The target is a protein from Propionimicrobium that contains a phosphotyrosine protein phosphatase I domain. Its binding site is made of loops and neighboring helices, where an adjacent tryptophan and tyrosine sit among acidic and basic side chains.

The target sequence, which may be just one domain of the protein: MQKILFVCTGNICRSAMAEQIANYLSGQRGLDLEFDSAGVSDEEHGNPMDSRAVRVMKQHGYPVSPHQAKQVSRRMLDEADLAIGFTNAHVSRMKRIAPDANIRLMTDFDPEAVPGADISDPWYGGPEEFEIAICEIESALKGMLEEIV

The starting design, a helical minibinder of 92 residues: SRRVREAAALFEELKALHEEKGGDDAVGFTAEEYERIREFFRRYLSLGGTSDLRALAGLVDEEVLENLREAFRRYMEAQGEDFNDFVERQRQ

Backbone model:
């Protein structure tokens, strides 16, 4: 079973959504994968998924499970078979924490994305920003599941 | 747009200040400096649902932005203010 860790800033929007969408898509395909998520910041420690992220998840037909935000550690990165950041800043930060970990950018899995593109933080925006983020995450996750299976 | 240019200019001022305060874990902002940070977040959050938000998002350094937000949140909480309430007011 491969362990895949999604890491964003606060672990209440991008990485929380990616974890739960990946788990849903993986389960639909009967894949033997384990997903987890964390944030580079401990700012949201223990907090649930952002309510706007919950809303867009439901609008896209995904079930939403309980979530508690947590900060990424070197051990988590070293134990993951793959860690995925949503921005180049996330990737750089994870490489500083765990230089030997297998770390990639989310959009690197999406053949339709601009090479090296960030998935911007929807936290500052409204419903449109969350819709953009979930669509970018969905597109990249489909490519990820095809590549790693 | 003028809103994007003004907010971006303020962000560049705050980025320079962030570096002067020690970068990644910058602390020790003055009350006046925290009011500048507050003004930036007021502007940024008020752009929600517009093309200006996406334009500004492309001009800011997300790591610096995160550090400023965390510092500002801690400051507000120390003053007895509700950070989430501030954020929601700007989105309306």
């Amino acid at each position: 079973m491969q362990k895949i860790l999604f890491v964003c800033t606060g672990n209440i929007c991008r990485s929380a959504m990616a974890e739960q969408i990946a788990n849903y898509l993986s389960g639909q395909r009967g894949l033997d994968l384990e997903f987890d998520s964390a944030g580079v910041s401990d700012e949201e420690h223990g907090n649930p998924m952002d309510s706007r992220a919950v809303r867009v998840m439901k609008q896209h037909g995904y079930p939403v499970s309980p979530h508690q935000a947590k900060q990424v550690s070197r051990r988590m990165l070293d134990e993951a078979d793959l860690a995925i950041g949503f921005t180049n800043a996330h990737v750089s930060r994870m490489k500083r924490i765990a230089p030997d970990a297998n770390i990639r950018l989310m959009t690197d899995f999406d053949p339709e994305a601009v090479p090296g593109a960030d998935i911007s933080d929807p936290w500052y925006g409204g419903p449109e920003e969350f819709e953009i983020a979930i669509c970018e995450i969905e597109s990249a996750l489909k490519g990820m599941l095809e590549e790693i299976v | 747009s003028r809103r994007v240019r003004e907010a971006a200019a303020l962000f560049e001022e705050l980025k320079a200040l962030h570096e002067e305060k020690g970068g990644d874990d910058a602390v020790g902002f003055t009350a006046e400096e925290y009011e500048r940070i507050r003004e930036f977040f007021r502007r940024y959050l008020s752009l929600g649902g517009t093309s200006d938000l996406r334009a500004l998002a492309g001009l800011v350094d997300e790591e610096v932005l995160e550090n400023l937000r965390e510092a500002f949140r801690r400051y507000m909480e120390a003053q007895g203010e509700d950070f989430n309430d501030f954020v929601e007011r700007q989105r309306q």

At the start, binder residues Phe41, Tyr44, Leu45 and Leu65 gather around target Tyr124, while the binder's Phe83 and Val87 rest against target Trp123. The binder's fourth helix supplies many of the charged contacts. All structures and binding effects described here come from computation, not from measurement. Each variant is made from, and compared with, the best design so far, called the reference.

Leu45Tyr with Phe83Asp is predicted to weaken binding greatly. In the reference, binder Leu45 in the second helix lies against target Tyr124, and Phe83 in the fifth against target Trp123. The variant cannot be placed on the target with confidence, so its contacts are unknown. A bulkier residue at 45 might crowd the site, and an aspartate at 83 might be repelled by nearby target glutamates.

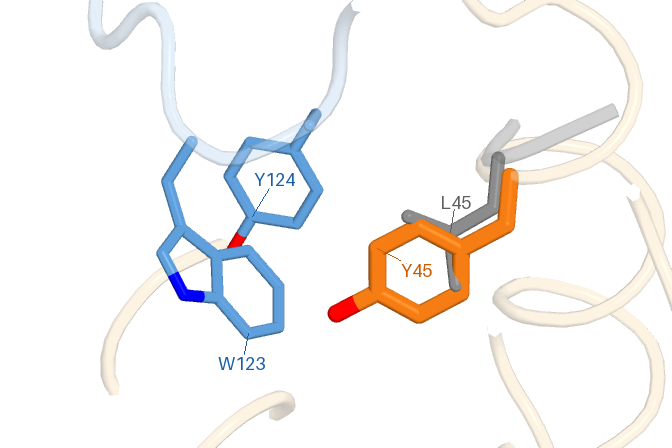
Leu45Tyr laid onto the reference pose by target Trp123 and Tyr124, with the old side chain in gray, the new in orange and target residues in blue. In every panel, a dashed line is a polar contact in that particular model; the discussion ignores those that don't recur across predictions.

Gly49Tyr together with Val87Phe comes out far behind in the prediction. Binder Gly49 sits in a loop that grazes target Gly126, Glu128 and Glu129, and Val87 meets target Trp123. No reliable binding pose emerges. Both substitutions add a large ring, so a lack of room at either position is a plausible cause.

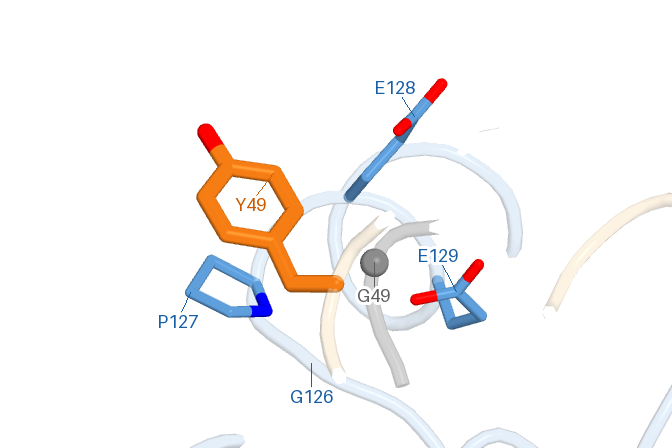
Gly49Tyr beside target Gly126, Pro127, Glu128 and Glu129.

Glu62Ser and Glu66Thr, both in the binder's fourth helix, give a large predicted loss. Glu62 forms a salt bridge with target Arg14 in the reference, and Glu66 leans on target Thr9. Shorter, uncharged side chains may fail to hold this stretch against the target, though the modelled complex is too uncertain to show it.

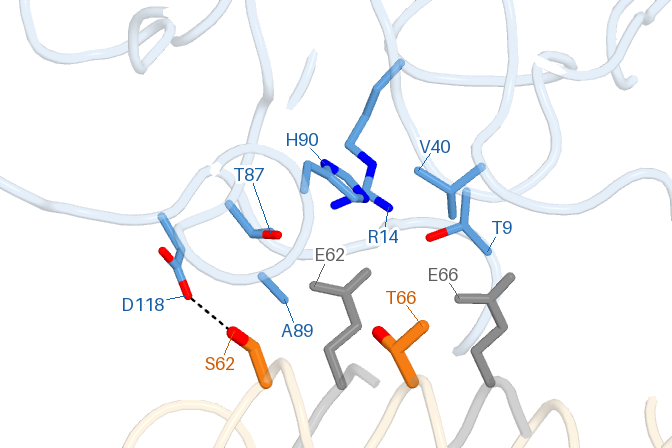
Glu62Ser and Glu66Thr, with target residues including Thr9, Arg14 and His90.

Combining Gly49Lys with Arg69Trp is expected to reduce affinity sharply. Binder Arg69, in the fourth helix, pairs with target Glu43 and Asp121, lies against Trp123 and Tyr124, and hydrogen bonds to that tyrosine. Tryptophan cannot supply its charge, and lysine may fit poorly in the glycine's loop. Without a dependable pose, neither idea can be checked.

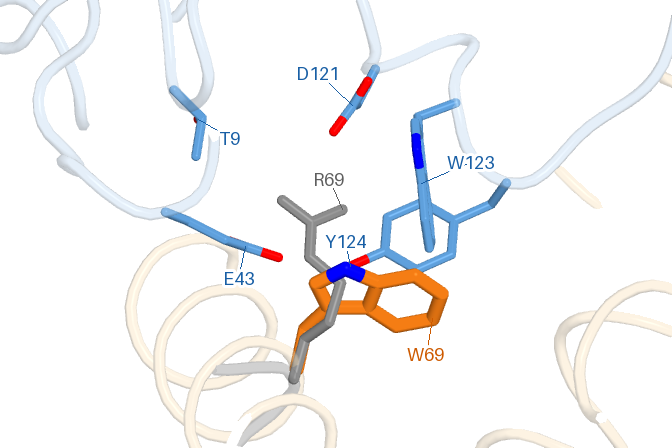
Arg69Trp laid onto the reference pose, among target Glu43, Asp121, Trp123 and Tyr124.

Phe83Lys is predicted to be neutral. The binder gives up the ring's contact with target Trp123, and the lysine forms salt bridges with target Glu43 and Glu44. Elsewhere, binder Asp24 gains a salt bridge to target Arg96, while binder Glu62 loses its bridge to Arg14. These exchanges appear to cancel, and the starting design remains the reference.

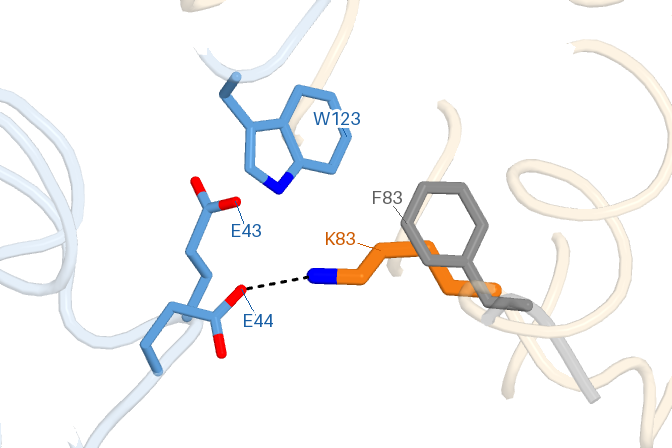
Phe83Lys with target Glu43, Glu44 and Trp123.

Leu53Tyr with Glu66Ile comes out ahead in the prediction. In the binder's third helix, Leu53 contacts target Glu129, and the larger tyrosine extends that contact to Tyr124 and Gly125. Ile66 rests on target Thr9, as the glutamate does. Binder Asp24 also pairs with target Arg96, and binder Asn67 hydrogen bonds to target Arg93. The ring's broader packing may help, but the substitutions are not tested separately. Both carry forward into the new reference.

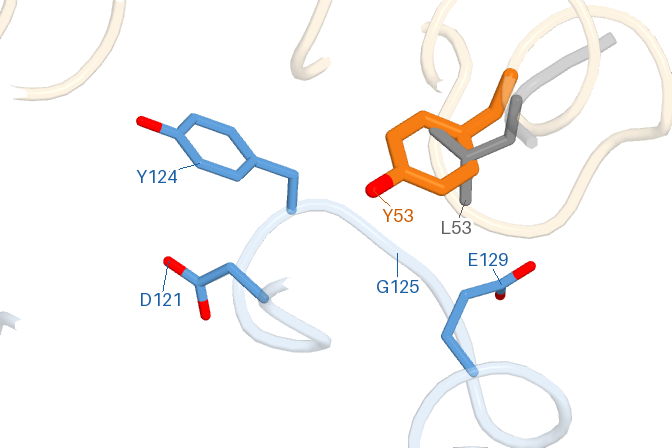
Leu53Tyr with target Asp121, Tyr124, Gly125 and Glu129.

Gly48Ala and Ile66Asp are predicted to strengthen binding greatly. Binder Gly48 only brushes the target loop from Tyr124 to Gly126, whereas alanine, with its added methyl group, settles against Gly125. Asp66 keeps the contact with target Thr9 and adds hydrogen bonds to Thr9 and Tyr124, which an isoleucine side chain cannot make.

There are apparent costs. Asp66 sits near the like charge of target Asp121, binder Arg69 loses its salt bridge to that residue, and binder Asn67 loses its bond to target Arg93. Closer packing and the new hydrogen bonds presumably outweigh these, in unknown proportions. This variant becomes the reference.

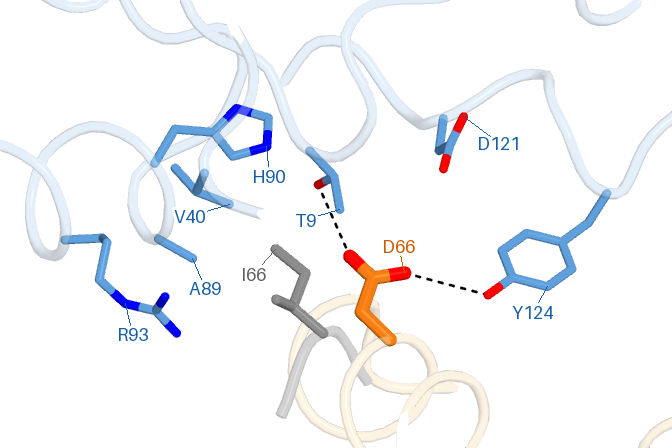
Ile66Asp, with target residues including Thr9, Asp121 and Tyr124.

Arg69Phe plus Arg91Leu brings a large predicted loss. Phe69 still touches target Trp123 and Tyr124, but lacks the arginine's salt bridge to Glu43 and hydrogen bond to Tyr124. In the binder's fifth helix, Leu91 gives up a hydrogen bond to the backbone of target Trp123 and only skims Gly125 and Gly126. The binder shifts on the target, and its Asp66 loses the hydrogen bond to Thr9. Nonpolar contact seems a poor replacement for these directional interactions.

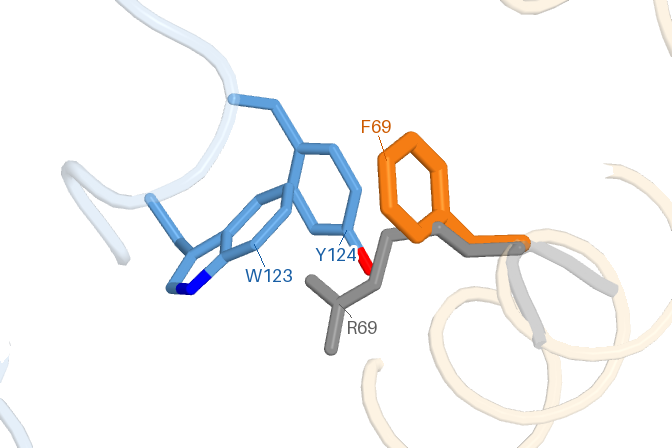
Arg69Phe by target Trp123 and Tyr124, with the reference binder laid onto the new pose.

Arg69Tyr with Arg91Met is predicted to be strongly deleterious. Tyr69 lies against target Trp123 and Tyr124, and Met91 against Gly125, but the arginines' polar contacts disappear and the pose moves again. Removing binder Arg91's charge from beside target Arg52 apparently does not compensate. Because the arginines change together, it is unclear which matters more.

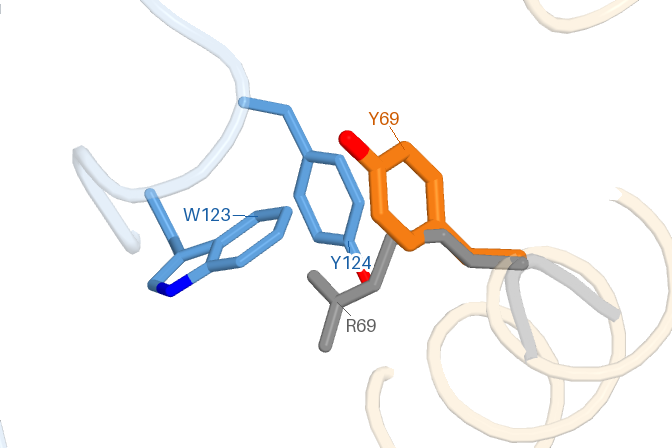
Arg69Tyr by target Trp123 and Tyr124, with the reference binder superimposed on the new pose.

The variant carrying Ala48Asn and Glu62His falls far behind in the prediction. Asn48 stays against target Gly125 and adds a hydrogen bond to the backbone of Gly126. His62, however, makes no lasting contact, where the glutamate pairs with target Arg14 and hydrogen bonds to the backbone of Asp121. The contacts point toward position 62, although a cost at 48 cannot be excluded.

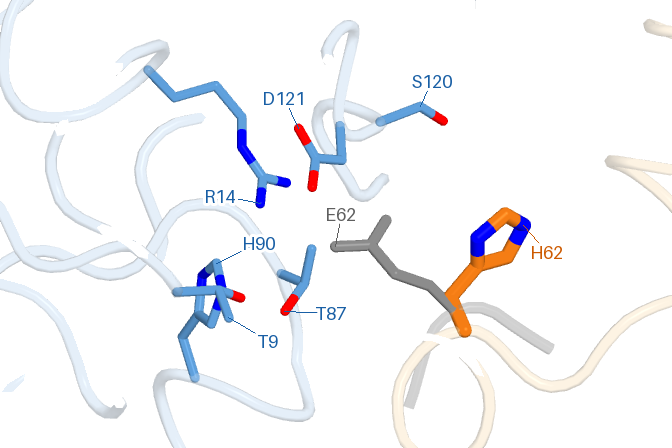
Glu62His, with target residues including Arg14, Ser120 and Asp121.

Leu45Phe and Tyr53His together are expected to reduce affinity substantially. Phe45 reaches target Trp123 as well as Tyr124, while the smaller His53 keeps target Tyr124 and Glu129 but loses Gly125. Binder Val87 also parts from target Trp123, and binder Glu63 from Ala89. The new ring at 45 may displace its neighbors, or histidine may cover the target loop less well.

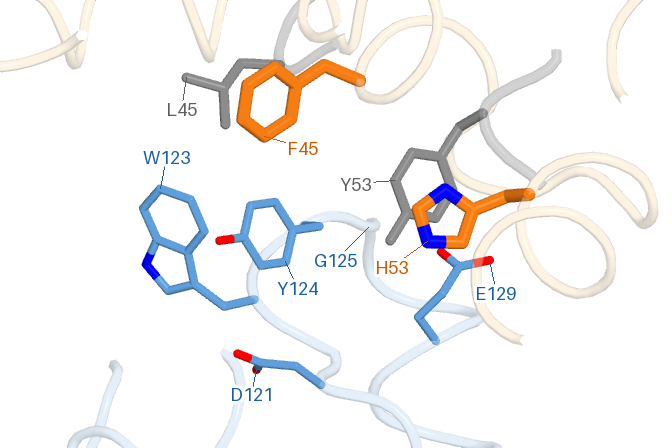
Tyr53His and Leu45Phe with target Trp123, Tyr124, Gly125 and Glu129.

Glu62Gly alone is predicted to weaken binding greatly. The salt bridge to target Arg14 and the hydrogen bond to the Asp121 backbone both vanish, and binder Asp66 loses its bond to target Thr9. New hydrogen bonds from binder Gly49 and Tyr53 evidently do not make up for this. Since the Phe83Lys variant loses the Arg14 bridge without a net predicted penalty, the backbone bond or glycine's tendency to loosen a helix may also matter.

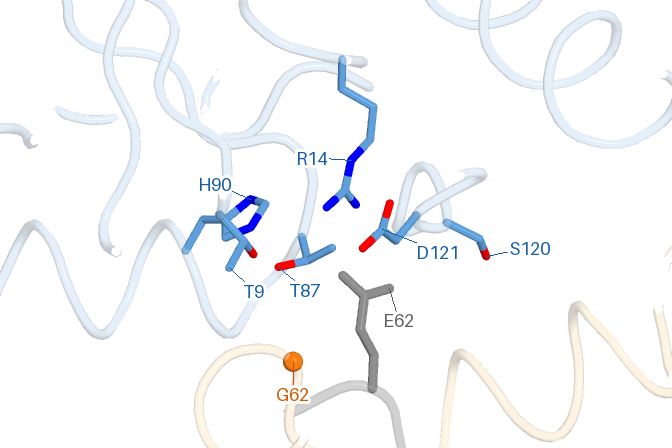
Glu62Gly, with target residues including Thr9, Arg14 and Asp121.

For Arg54Met with Glu63Asp, the result is a large predicted loss. Binder Arg54, in only marginal contact with target Glu128 and Glu129, becomes a methionine that meets Ile132. Position 63 trades packing against target Ala89 for a salt bridge with Arg93. These look like reasonable exchanges, but binder Asp66 loses its hydrogen bonds to target Thr9 and Tyr124, so the damage may be indirect.

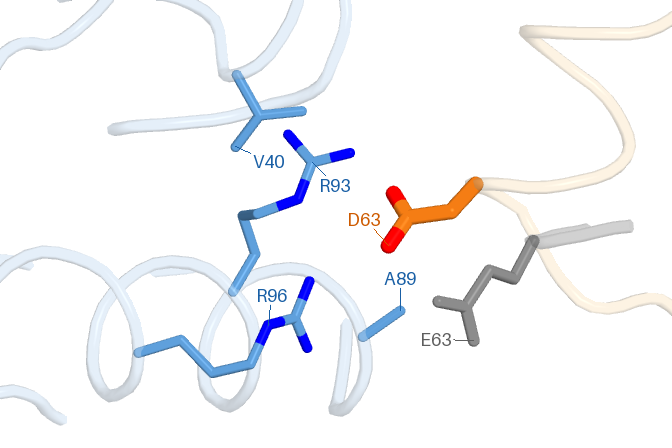
Glu63Asp with target Val40, Ala89, Arg93 and Arg96.

Asp24Tyr is predicted to be highly deleterious. In the reference, this binder loop residue forms a salt bridge with target Arg96, and with tyrosine there is no trustworthy pose. An acid suits this basic patch, but the starting design docks without that bridge, so the ring's bulk or an altered loop shape may contribute too.

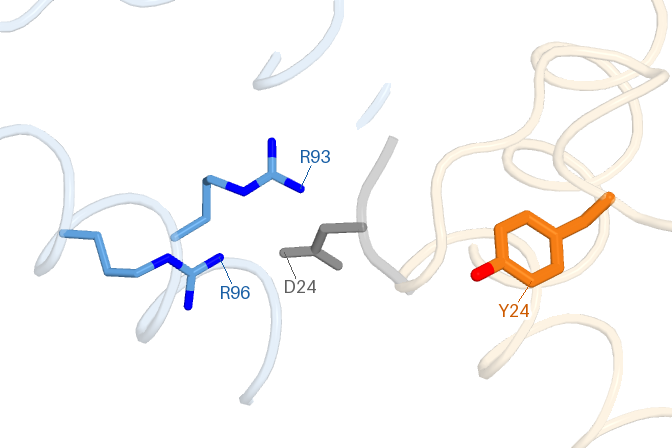
Asp24Tyr laid onto the reference pose, near target Arg93 and Arg96.

Tyr53Leu with Arg91Leu comes out far behind in the prediction. The substitutions remove the binder ring that spans target Tyr124, Gly125 and Glu129, along with the side chain that bonds to the backbone of target Trp123. The binder's placement becomes uncertain, perhaps because both changes loosen its hold on the same target loop.

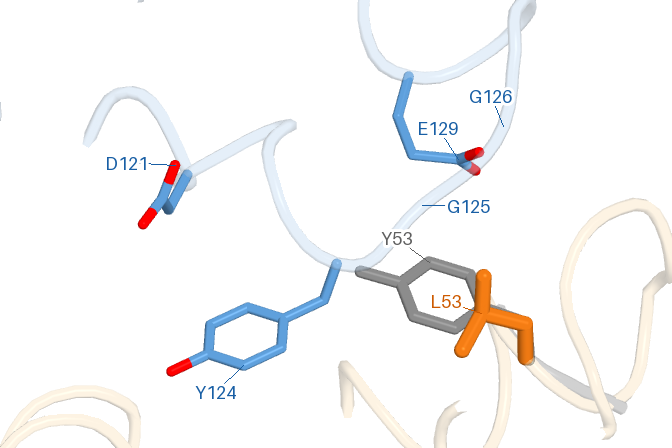
Tyr53Leu laid onto the reference pose, by target Tyr124, Gly125 and Glu129.

Gly28Asn plus Glu62Gln is expected to reduce affinity greatly. Binder position 28, in a loop, has no stable target contact before or after. Gln62 has nearly the shape of glutamate but no charge, and it merely grazes target Asp121 and Tyr124, without the Arg14 bridge or the backbone bond. This suggests that position 62 needs the carboxylate itself, though replacing a loop glycine could carry its own cost.

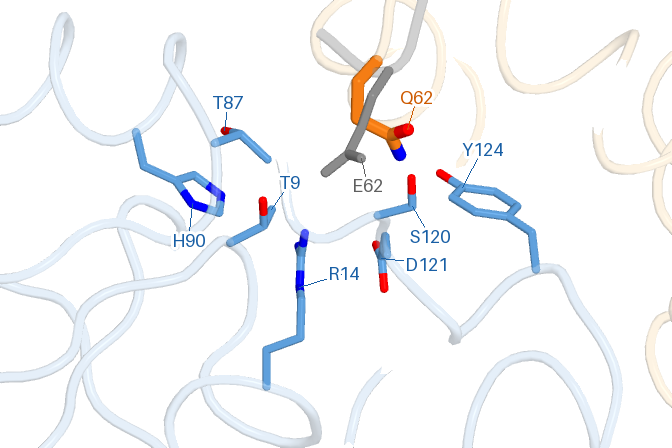
Glu62Gln, with target residues including Arg14, Asp121 and Tyr124.

Glu70Ile is predicted to be beneficial. Glu70, in the binder's fourth helix, holds a negative charge close to target Glu43. Isoleucine makes only glancing contact with target Thr9, Ser41 and Glu43, so relief of repulsion is a likelier explanation than new packing. Binder Asp24 also gains a salt bridge to target Arg93. The substitution is kept in the new reference.

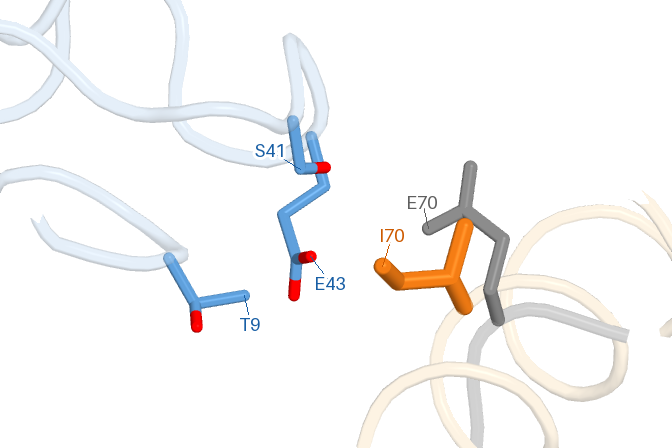
Glu70Ile with target Thr9, Ser41 and Glu43.

Phe72Leu with Phe86Trp leaves predicted binding about the same. Neither binder position engages the target consistently, before or after, which may explain the tolerance. Binder Ile70 gains packing against target Glu43 and binder Leu45 loses contact with Trp123. The reference stays as it is.

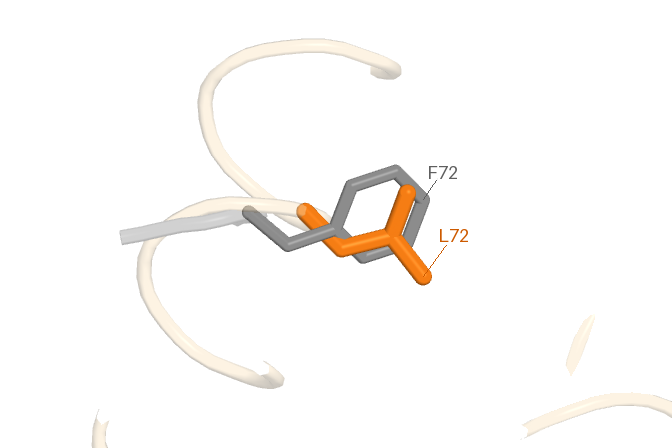
Phe72Leu, with no target residue near enough to be drawn.

The best design overall carries Gly48Ala, Leu53Tyr, Glu66Asp and Glu70Ile relative to the start. It comes out far ahead of the starting design in the prediction, and its interface is modelled with confidence.

Its sequence: SRRVREAAALFEELKALHEEKGGDDAVGFTAEEYERIREFFRRYLSLAGTSDYRALAGLVDEEVLDNLRIAFRRYMEAQGEDFNDFVERQRQ

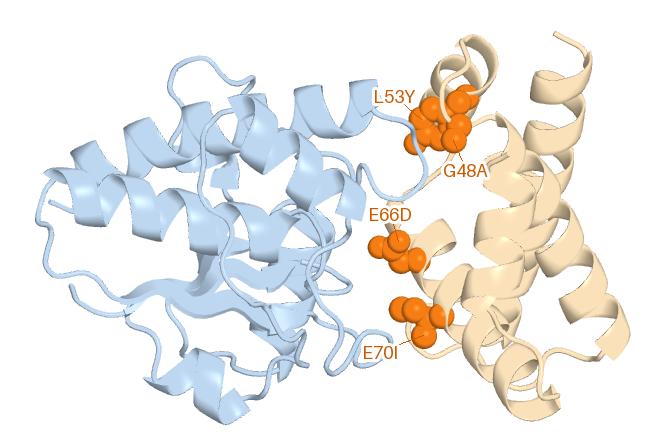
The whole final complex, with the target in pale blue, the binder in pale orange and side chains that differ from the start as orange spheres.

The predictions favor a binder that closely surrounds the target loop carrying Trp123, Tyr124 and Gly125. In the best design, binder Phe41, Tyr44, Leu45, Leu65, Phe83 and Val87 supply nonpolar surface for the two rings, although lysine is tolerated at 83. A small alanine at 48 and a tyrosine at 53 extend the cover to target Gly125, each having arrived alongside another substitution.

Around that core, the predictions favor specific polar side chains on the binder: glutamate at 62 for target Arg14 and the Asp121 backbone, aspartate at 66 for Thr9 and Tyr124, and aspartate at 24 for Arg93 and Arg96. They also favor keeping arginine at 69, facing target Glu43 and Tyr124, and at 91, facing the Trp123 backbone, with an uncharged residue such as isoleucine at 70. The evidence is most direct for positions 24, 62 and 70, each of which is changed on its own.

The predictions argue against placing an acid next to target Glu43, removing the binder's carboxylates at 24 or 62, and trading its arginines at 69 and 91 for aromatic or nonpolar side chains. More tentatively, since these changes come only in pairs, they also disfavor added bulk at binder positions 45, 49 and 87.